The target is a bacterial nucleotidyltransferase family protein.

Target sequence: MKTNHIKVKLPKQKIADFCRRHHIRKLAVFGSALREDFRPDSDLDVLVEFEPGRTPGLAFFGMEQELSELLGRKVDLNTPQFLSSYFRDQVLAEAEVQYAEP

Starting nanobody binder, numbered sequentially rather than by an antibody scheme: QVQLVESGGGLVQAGGSLRLSCAASGNVSVIRAVGWYRQTPGSQRELVATIIYDDDNDAGNTNYVDSVKGRFTISGDNAKNTVYLQMSSLKPEDTAVYYCNLKLAFDEDSSRTRYWGQGTQVTVSS

Modelled complex:
Amino acid sequence: MKTNHIKVKLPKQKIADFCRRHHIRKLAVFGSALREDFRPDSDLDVLVEFEPGRTPGLAFFGMEQELSELLGRKVDLNTPQFLSSYFRDQVLAEAEVQYAEP
Amino acid sequence: QVQLVESGGGLVQAGGSLRLSCAASGNVSVIRAVGWYRQTPGSQRELVATIIYDDDNDAGNTNYVDSVKGRFTISGDNAKNTVYLQMSSLKPEDTAVYYCNLKLAFDEDSSRTRYWGQGTQVTVSS
Repeated sequence: MKTNHIKVKLPKQKIADFCRRHHIRKLAVFGSALREDFRPDSDLDVLVEFEPGRTPGLAFFGMEQELSELLGRKVDLNTPQFLSSYFRDQVLAEAEVQYAEP
Repeated sequence: QVQLVESGGGLVQAGGSLRLSCAASGNVSVIRAVGWYRQTPGSQRELVATIIYDDDNDAGNTNYVDSVKGRFTISGDNAKNTVYLQMSSLKPEDTAVYYCNLKLAFDEDSSRTRYWGQGTQVTVSS
């Protein structure tokens, strides 16, 4: 049985508010933040899935900066389509969910 | 690593047209999103136009802010790692430094997926 855990504490309520404002149904963390090689200056790799029928559009570019400010750390914001197809399934399986719609 | 170089800026009369180019070089993977931004002195960069690609749509999904809609057209040529902003019906308020921003596909070796160019000046005189 594999236990995933984040190497950084995240503000769950602020994340939930952010997701509701931007029509995000699921937000998860992946990449080095789940591993022992995570550093204080590492970017935080974040995966978001939008509500059905929502195109990221103009808002996507502003969300990365907004989330970075909210979390106090540079965020590398991604959707499943932004993941290399070679690694997509692995990332989706290993990502640690921080917010999901009920 | 990736470098972006914008070109095509200059001085133009109101009502005129310019075409900006943004060429990416280096270890360029798959481009997943493109943004053109502009900035005036003392202000933050503001997004003006985007393309977001998915796996099945070579043309991408384009979006524009209201102030440029119908006047600016964003496009890309992923085979050449180059993106464009066609600007027409230019107004003095379009005067700014224009920057391109690329978001590349995340893969196992990615330490950074977002890159900025150095900017190109556009000046629209009345």

All structures and outcomes here are computed, not measured, with each effect judged by comparing modelled interfaces.

How is binding affected by the binder mutations F106->Y/E108->A?

Prediction: It isn't, really. In CDR3, Y106 keeps phenylalanine's packing on target F30 and L83 and its backbone hydrogen bonds to target F82 and S84, while adding target V91. A108 still meets target F87. The starting design remains the incumbent.

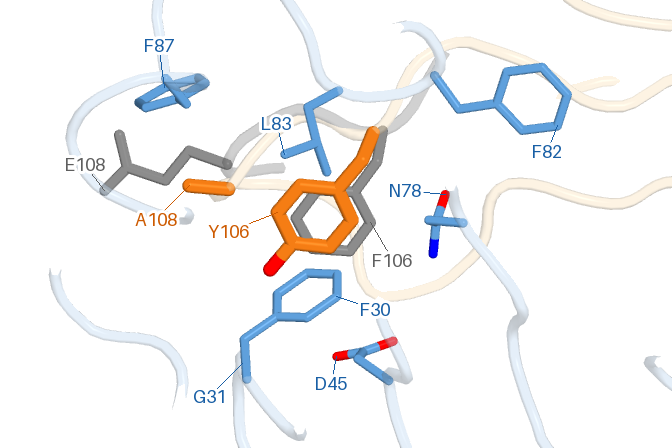
F106->Y/E108->A near target F30, L83 and F87, with old side chains gray, new ones orange and target residues blue. The close-ups each come from a single predicted structure, whose polar contacts are dashed; the text goes by what most predictions agree on, which may be fewer bonds.

Compared with the incumbent, does the D58->P variant bind better?

Prediction: No, binding is on a par. Neither side chain at this CDR2 position makes steady contact with the target, which may explain the indifference.

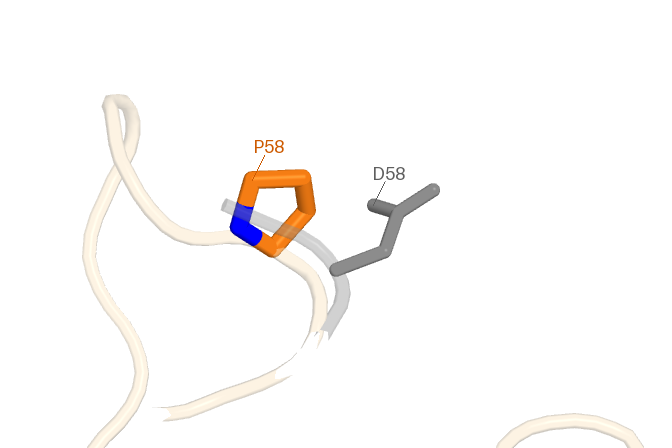
D58->P, with no target residue near enough to draw.

True or false: V30->I/F106->Y strengthens binding.

Prediction: False; binding is essentially unchanged. Binder position 30, in CDR1, has no lasting contact either way. Y106 reproduces phenylalanine's contacts, so its hydroxyl appears to add little.

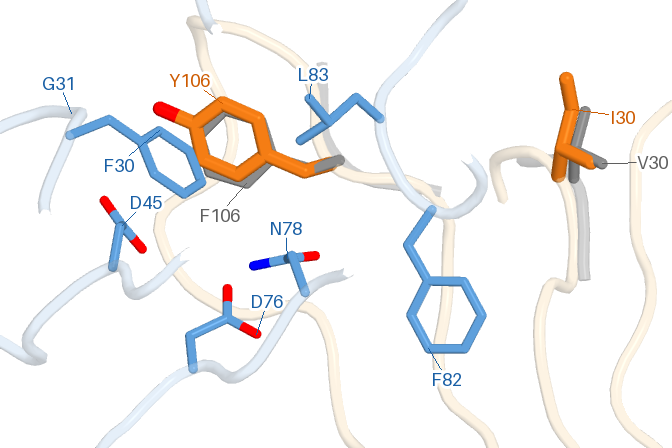
V30->I/F106->Y, with target F30, F82 and L83.

What is the binding outcome of G35->F?

Prediction: A reduction. This CDR1 glycine only grazes target F61, whereas phenylalanine packs against it. Some contacts appear elsewhere, but binder A33, T50 and I52 lose target F61, L58 and G57, respectively. The ring probably crowds a close-fitting surface and shifts the binder.

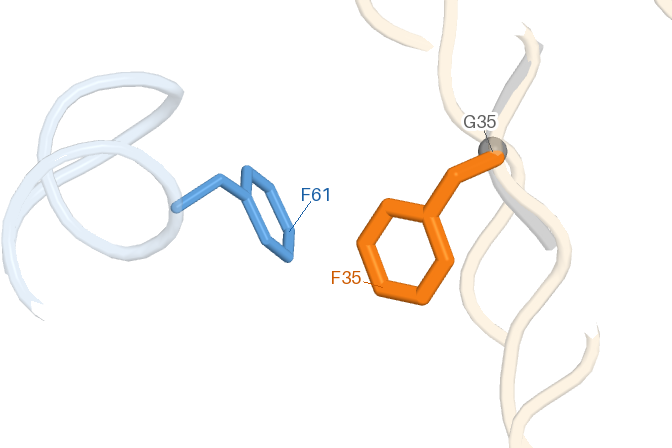
G35->F beside target F61, with the old binder laid onto the new pose.

How does A105->L/S111->E affect binding?

Prediction: Positively. In CDR3, A105 only brushes target F82, while the longer leucine rests against target L83 and S84. Position 111 makes no steady contact before or after. Binder F106 gains target F87 as D107 loses it, and binder K103 loses a hydrogen bond to target L77. Added nonpolar packing is a plausible cause, though neither mutation is tested alone. Both are carried into the new incumbent.

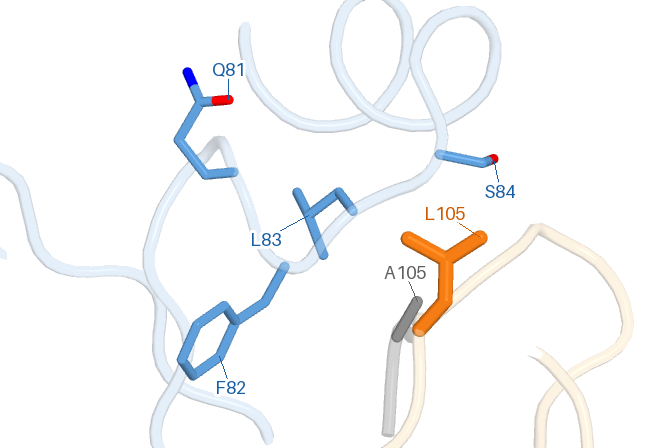
A105->L beside target F82, L83 and S84.

Does the D55->Y variant improve on the incumbent's binding?

Prediction: No, the two are comparable. The CDR2 aspartate forms a salt bridge with target R88, which tyrosine exchanges for glancing contact with target Q81 and S85. That bridge therefore seems dispensable.

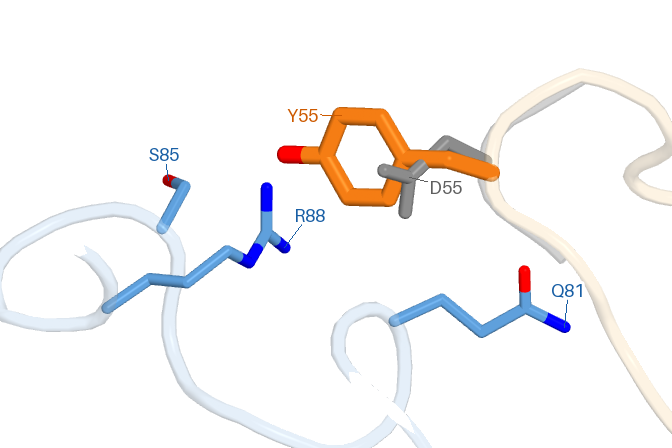
D55->Y near target Q81, S85 and R88.

True or false: G35->S/N101->S strengthens binding.

Prediction: False; binding gets much weaker. Both original residues lie at the fringe of target F61. S35 stays there, while S101 in CDR3 loses touch. Binder A33 also loses target F82, and binder I52 loses target F60. Packing against these aromatics may be disturbed, but such small changes hardly explain so large a drop.

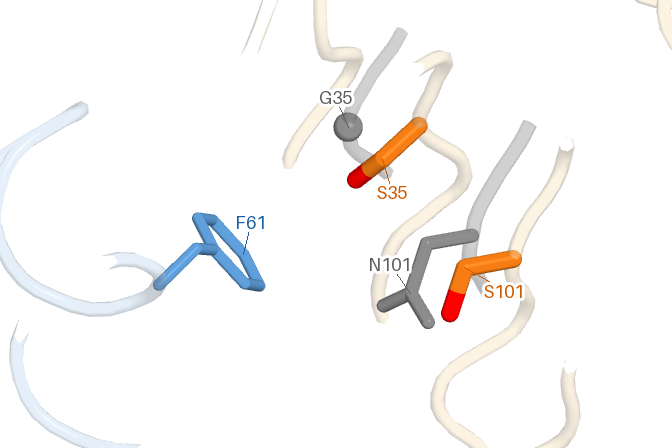
G35->S/N101->S around target F61.

What happens to binding with D55->E/L105->P?

Prediction: A large reduction. E55 preserves the salt bridge to target R88, but P105 keeps only target S84, losing L83. Despite gains elsewhere, binder A33, I52 and F106 lose target F82, F60 and D45, respectively. Proline restricts the backbone and could distort CDR3 beside the hydrogen bonds at 106, although its effect is not isolated.

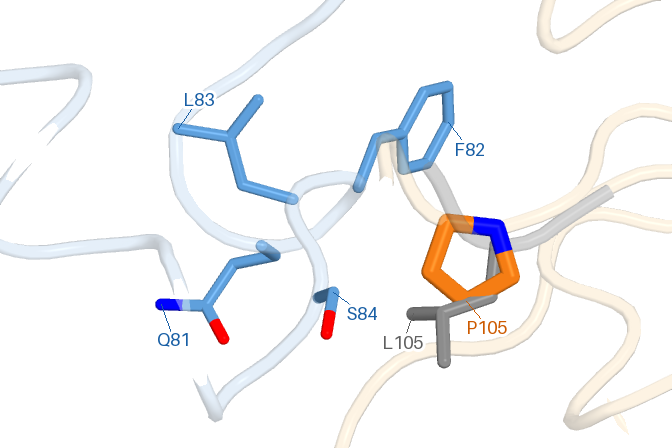
L105->P beside target L83 and S84.

How is binding affected by T50->M/L104->Y?

Prediction: Very negatively. In the incumbent, T50 of CDR2 lies against target L58 and F61, and L104 of CDR3 skims target F82. Both replacements are bulkier and might not fit, but the variant cannot be placed reliably on the target, so contacts offer no explanation.

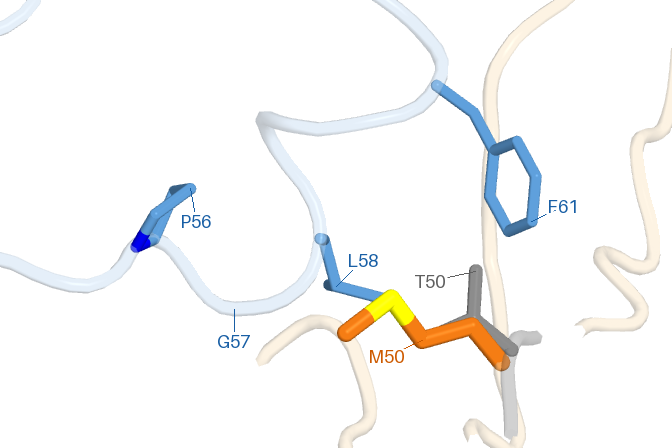
T50->M with target G57, L58 and F61.

Compared with the incumbent, does L105->A/E108->Y bind better?

Prediction: No, binding declines. Y108 extends beyond target F87 to Q90, V91 and E94, hydrogen-bonding to the last. Meanwhile, A105 gives up leucine's packing on target L83 and S84, binder I52 and F106 lose target F60 and F87, respectively, and binder R32 nears the like-charged target R88. The new outlying contacts apparently fail to offset these changes.

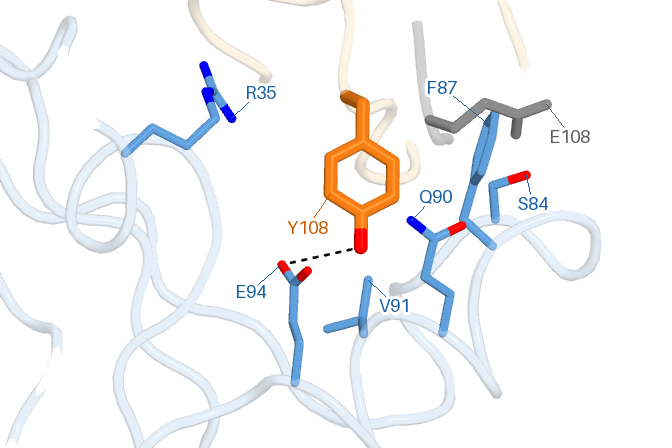
E108->Y with target F87, Q90, V91 and E94.

True or false: F106->K strengthens binding.

Prediction: True, binding improves. Lysine retains the packing on target F30, L83 and F87 and the backbone hydrogen bonds to target F82 and S84. Where phenylalanine merely lay against target D45, lysine forms salt bridges with both D45 and D76. Its hydrocarbon stem and charged tip seem to suit a site with nonpolar walls and an acidic end. This variant becomes the incumbent.

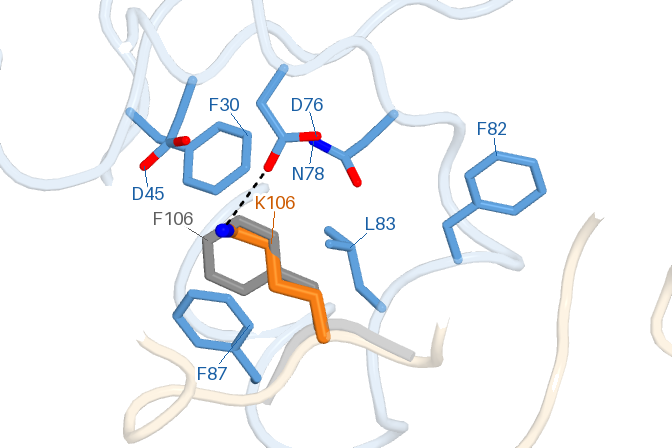
F106->K among target F30, D45, D76, L83 and F87.

What is the binding outcome of A33->I/T113->R?

Prediction: A large reduction. I33 in CDR1 still packs on target F61 and F82. R113 in CDR3 turns a faint contact with target D76 into a salt bridge and hydrogen-bonds to target N78. However, binder I52 loses target F60, and binder K103 trades target N78 and F82 for E64 and L77. Either the branched isoleucine or another positive charge near D76 could be unsettling the fit.

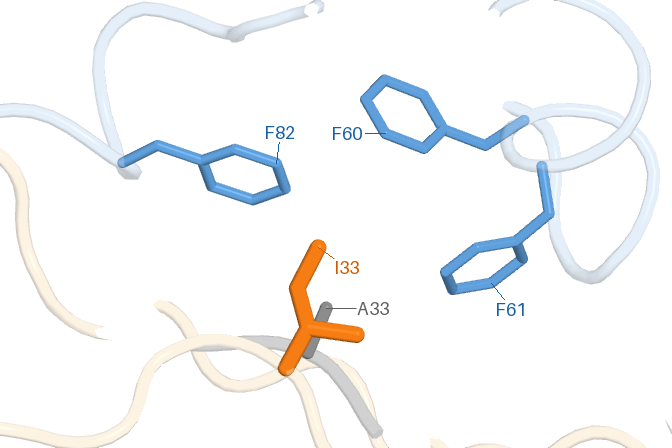
A33->I against target F60, F61 and F82.

How does T50->I/D55->K affect binding?

Prediction: Very negatively. I50 keeps target F61 but loses L58, and K55 replaces the salt bridge to target R88 with a like-charge encounter. Binder A33 loses target F82, and binder I52 loses target G57 and F60. Since D55->Y sheds the bridge harmlessly, repulsion or poorer packing is the likelier cause.

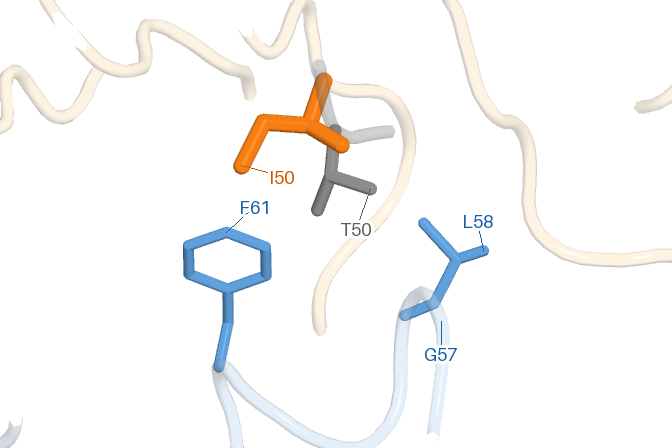
T50->I beside target G57, L58 and F61.

Does the D107->M variant bind better than the incumbent?

Prediction: No, binding is on a par. Both side chains at this CDR3 position only skim target S84 and F87, so methionine probably finds little surface to bury.

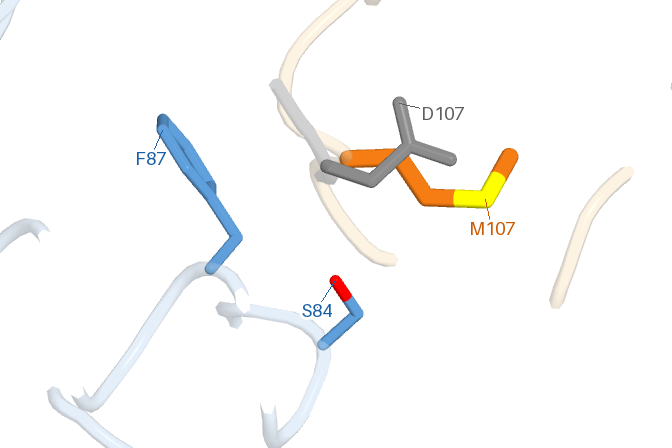
D107->M near target S84 and F87.

True or false: A33->L/K103->R strengthens binding.

Prediction: False; binding stays about the same. L33 adds target F60 to its contacts with F61 and F82. R103 keeps lysine's links to target D76, N78 and F82, adding a salt bridge to target E64 and a hydrogen bond to the L77 backbone. Binder R114 also gains target D76. But binder T50 loses target L58, and binder I52 loses target F60 and F82, so gains and losses may cancel.

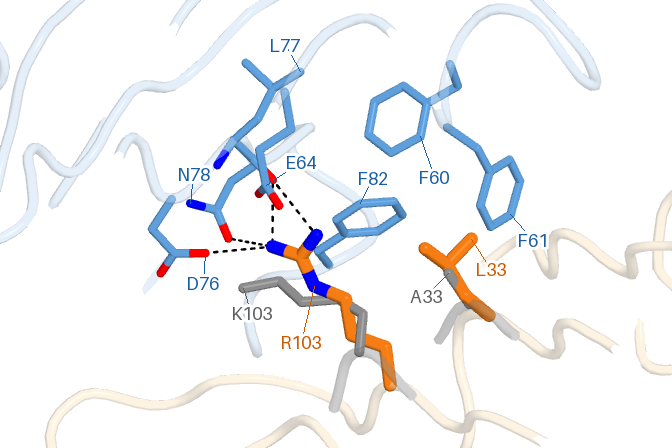
A33->L/K103->R with target F60, F61, E64, D76 and F82.

What happens to binding with D54->S/D107->S?

Prediction: No meaningful shift. In CDR2, serine loosens aspartate's contact with target Q81, while position 107 stays marginal to target S84 and F87. Neither negative charge appears important.

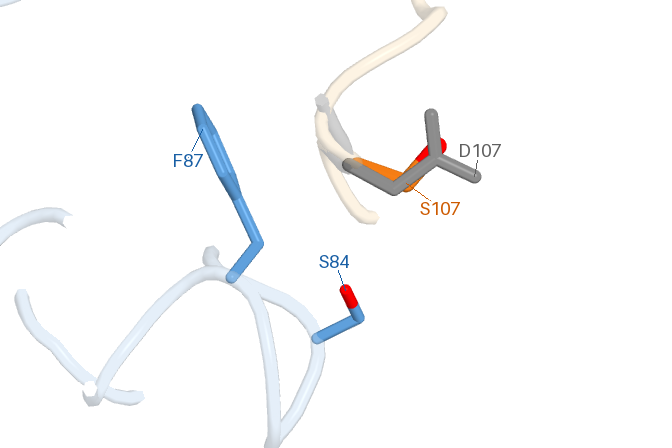
D107->S near target S84 and F87.

How is binding affected by I52->S?

Prediction: Negatively. This CDR2 isoleucine packs against target G57, F60, F61 and F82, whereas serine holds none of them. Binder L105 also loses target F82. A small polar side chain likely leaves this hydrophobic patch poorly covered.

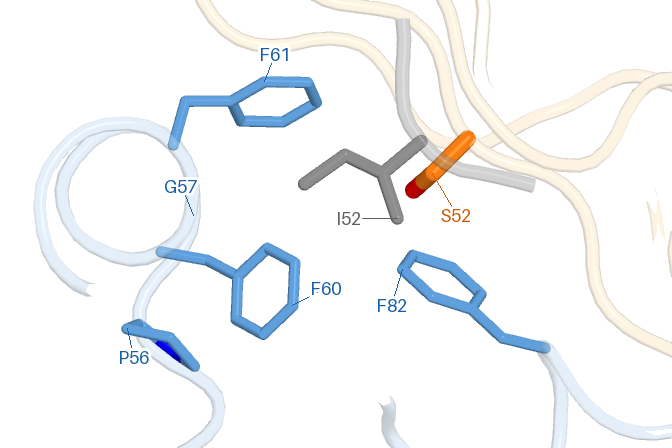
I52->S facing target G57, F60, F61 and F82.

The best design overall carries A105->L/F106->K/S111->E. It has a confidently modelled interface and is predicted to bind far better than the start.

Final sequence: QVQLVESGGGLVQAGGSLRLSCAASGNVSVIRAVGWYRQTPGSQRELVATIIYDDDNDAGNTNYVDSVKGRFTISGDNAKNTVYLQMSSLKPEDTAVYYCNLKLLKDEDSERTRYWGQGTQVTVSS

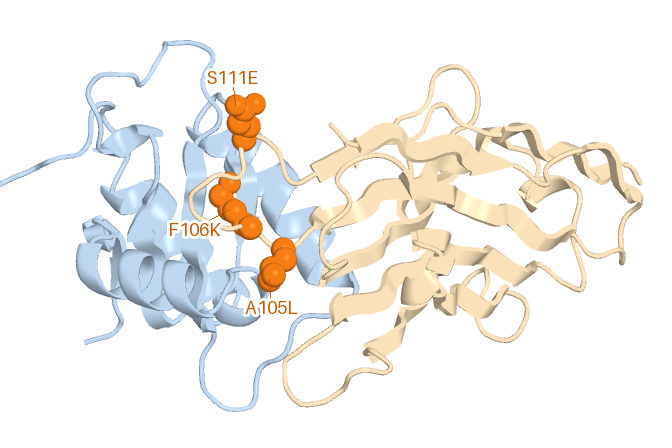
The final complex, with the target pale blue, the binder pale orange and side chains that differ from the start as orange spheres.

The predictions favor a binder that closely covers the target's hydrophobic patch of L58, F60, F61 and F82. Binder I52 supplies a substantial nonpolar side chain there, supported by A33, T50 and framework residues Y37, L47 and N63. Along CDR3, they favor lysine at 106, which combines packing and backbone hydrogen bonds with salt bridges to target D45 and D76. Leucine at 105 also appears useful against target F82, L83 and S84, though that evidence comes from paired mutations. The positive side chains of binder K103 and R114 complement target D76 and E64, while binder positions 54, 58, 107 and, with the smaller change at 30, the nearby CDR1 edge look tolerant of the substitutions tried.

The predictions argue against a bulky ring at binder position 35 and a small polar residue at 52. Less certainly, because they come paired with other mutations, they discourage enlarging T50, placing proline at 105, putting a positive charge at 55 opposite target R88, and the combinations G35->S/N101->S and A33->I/T113->R. Extra contacts bring no predicted gain in the variants that also loosen the existing hydrophobic packing.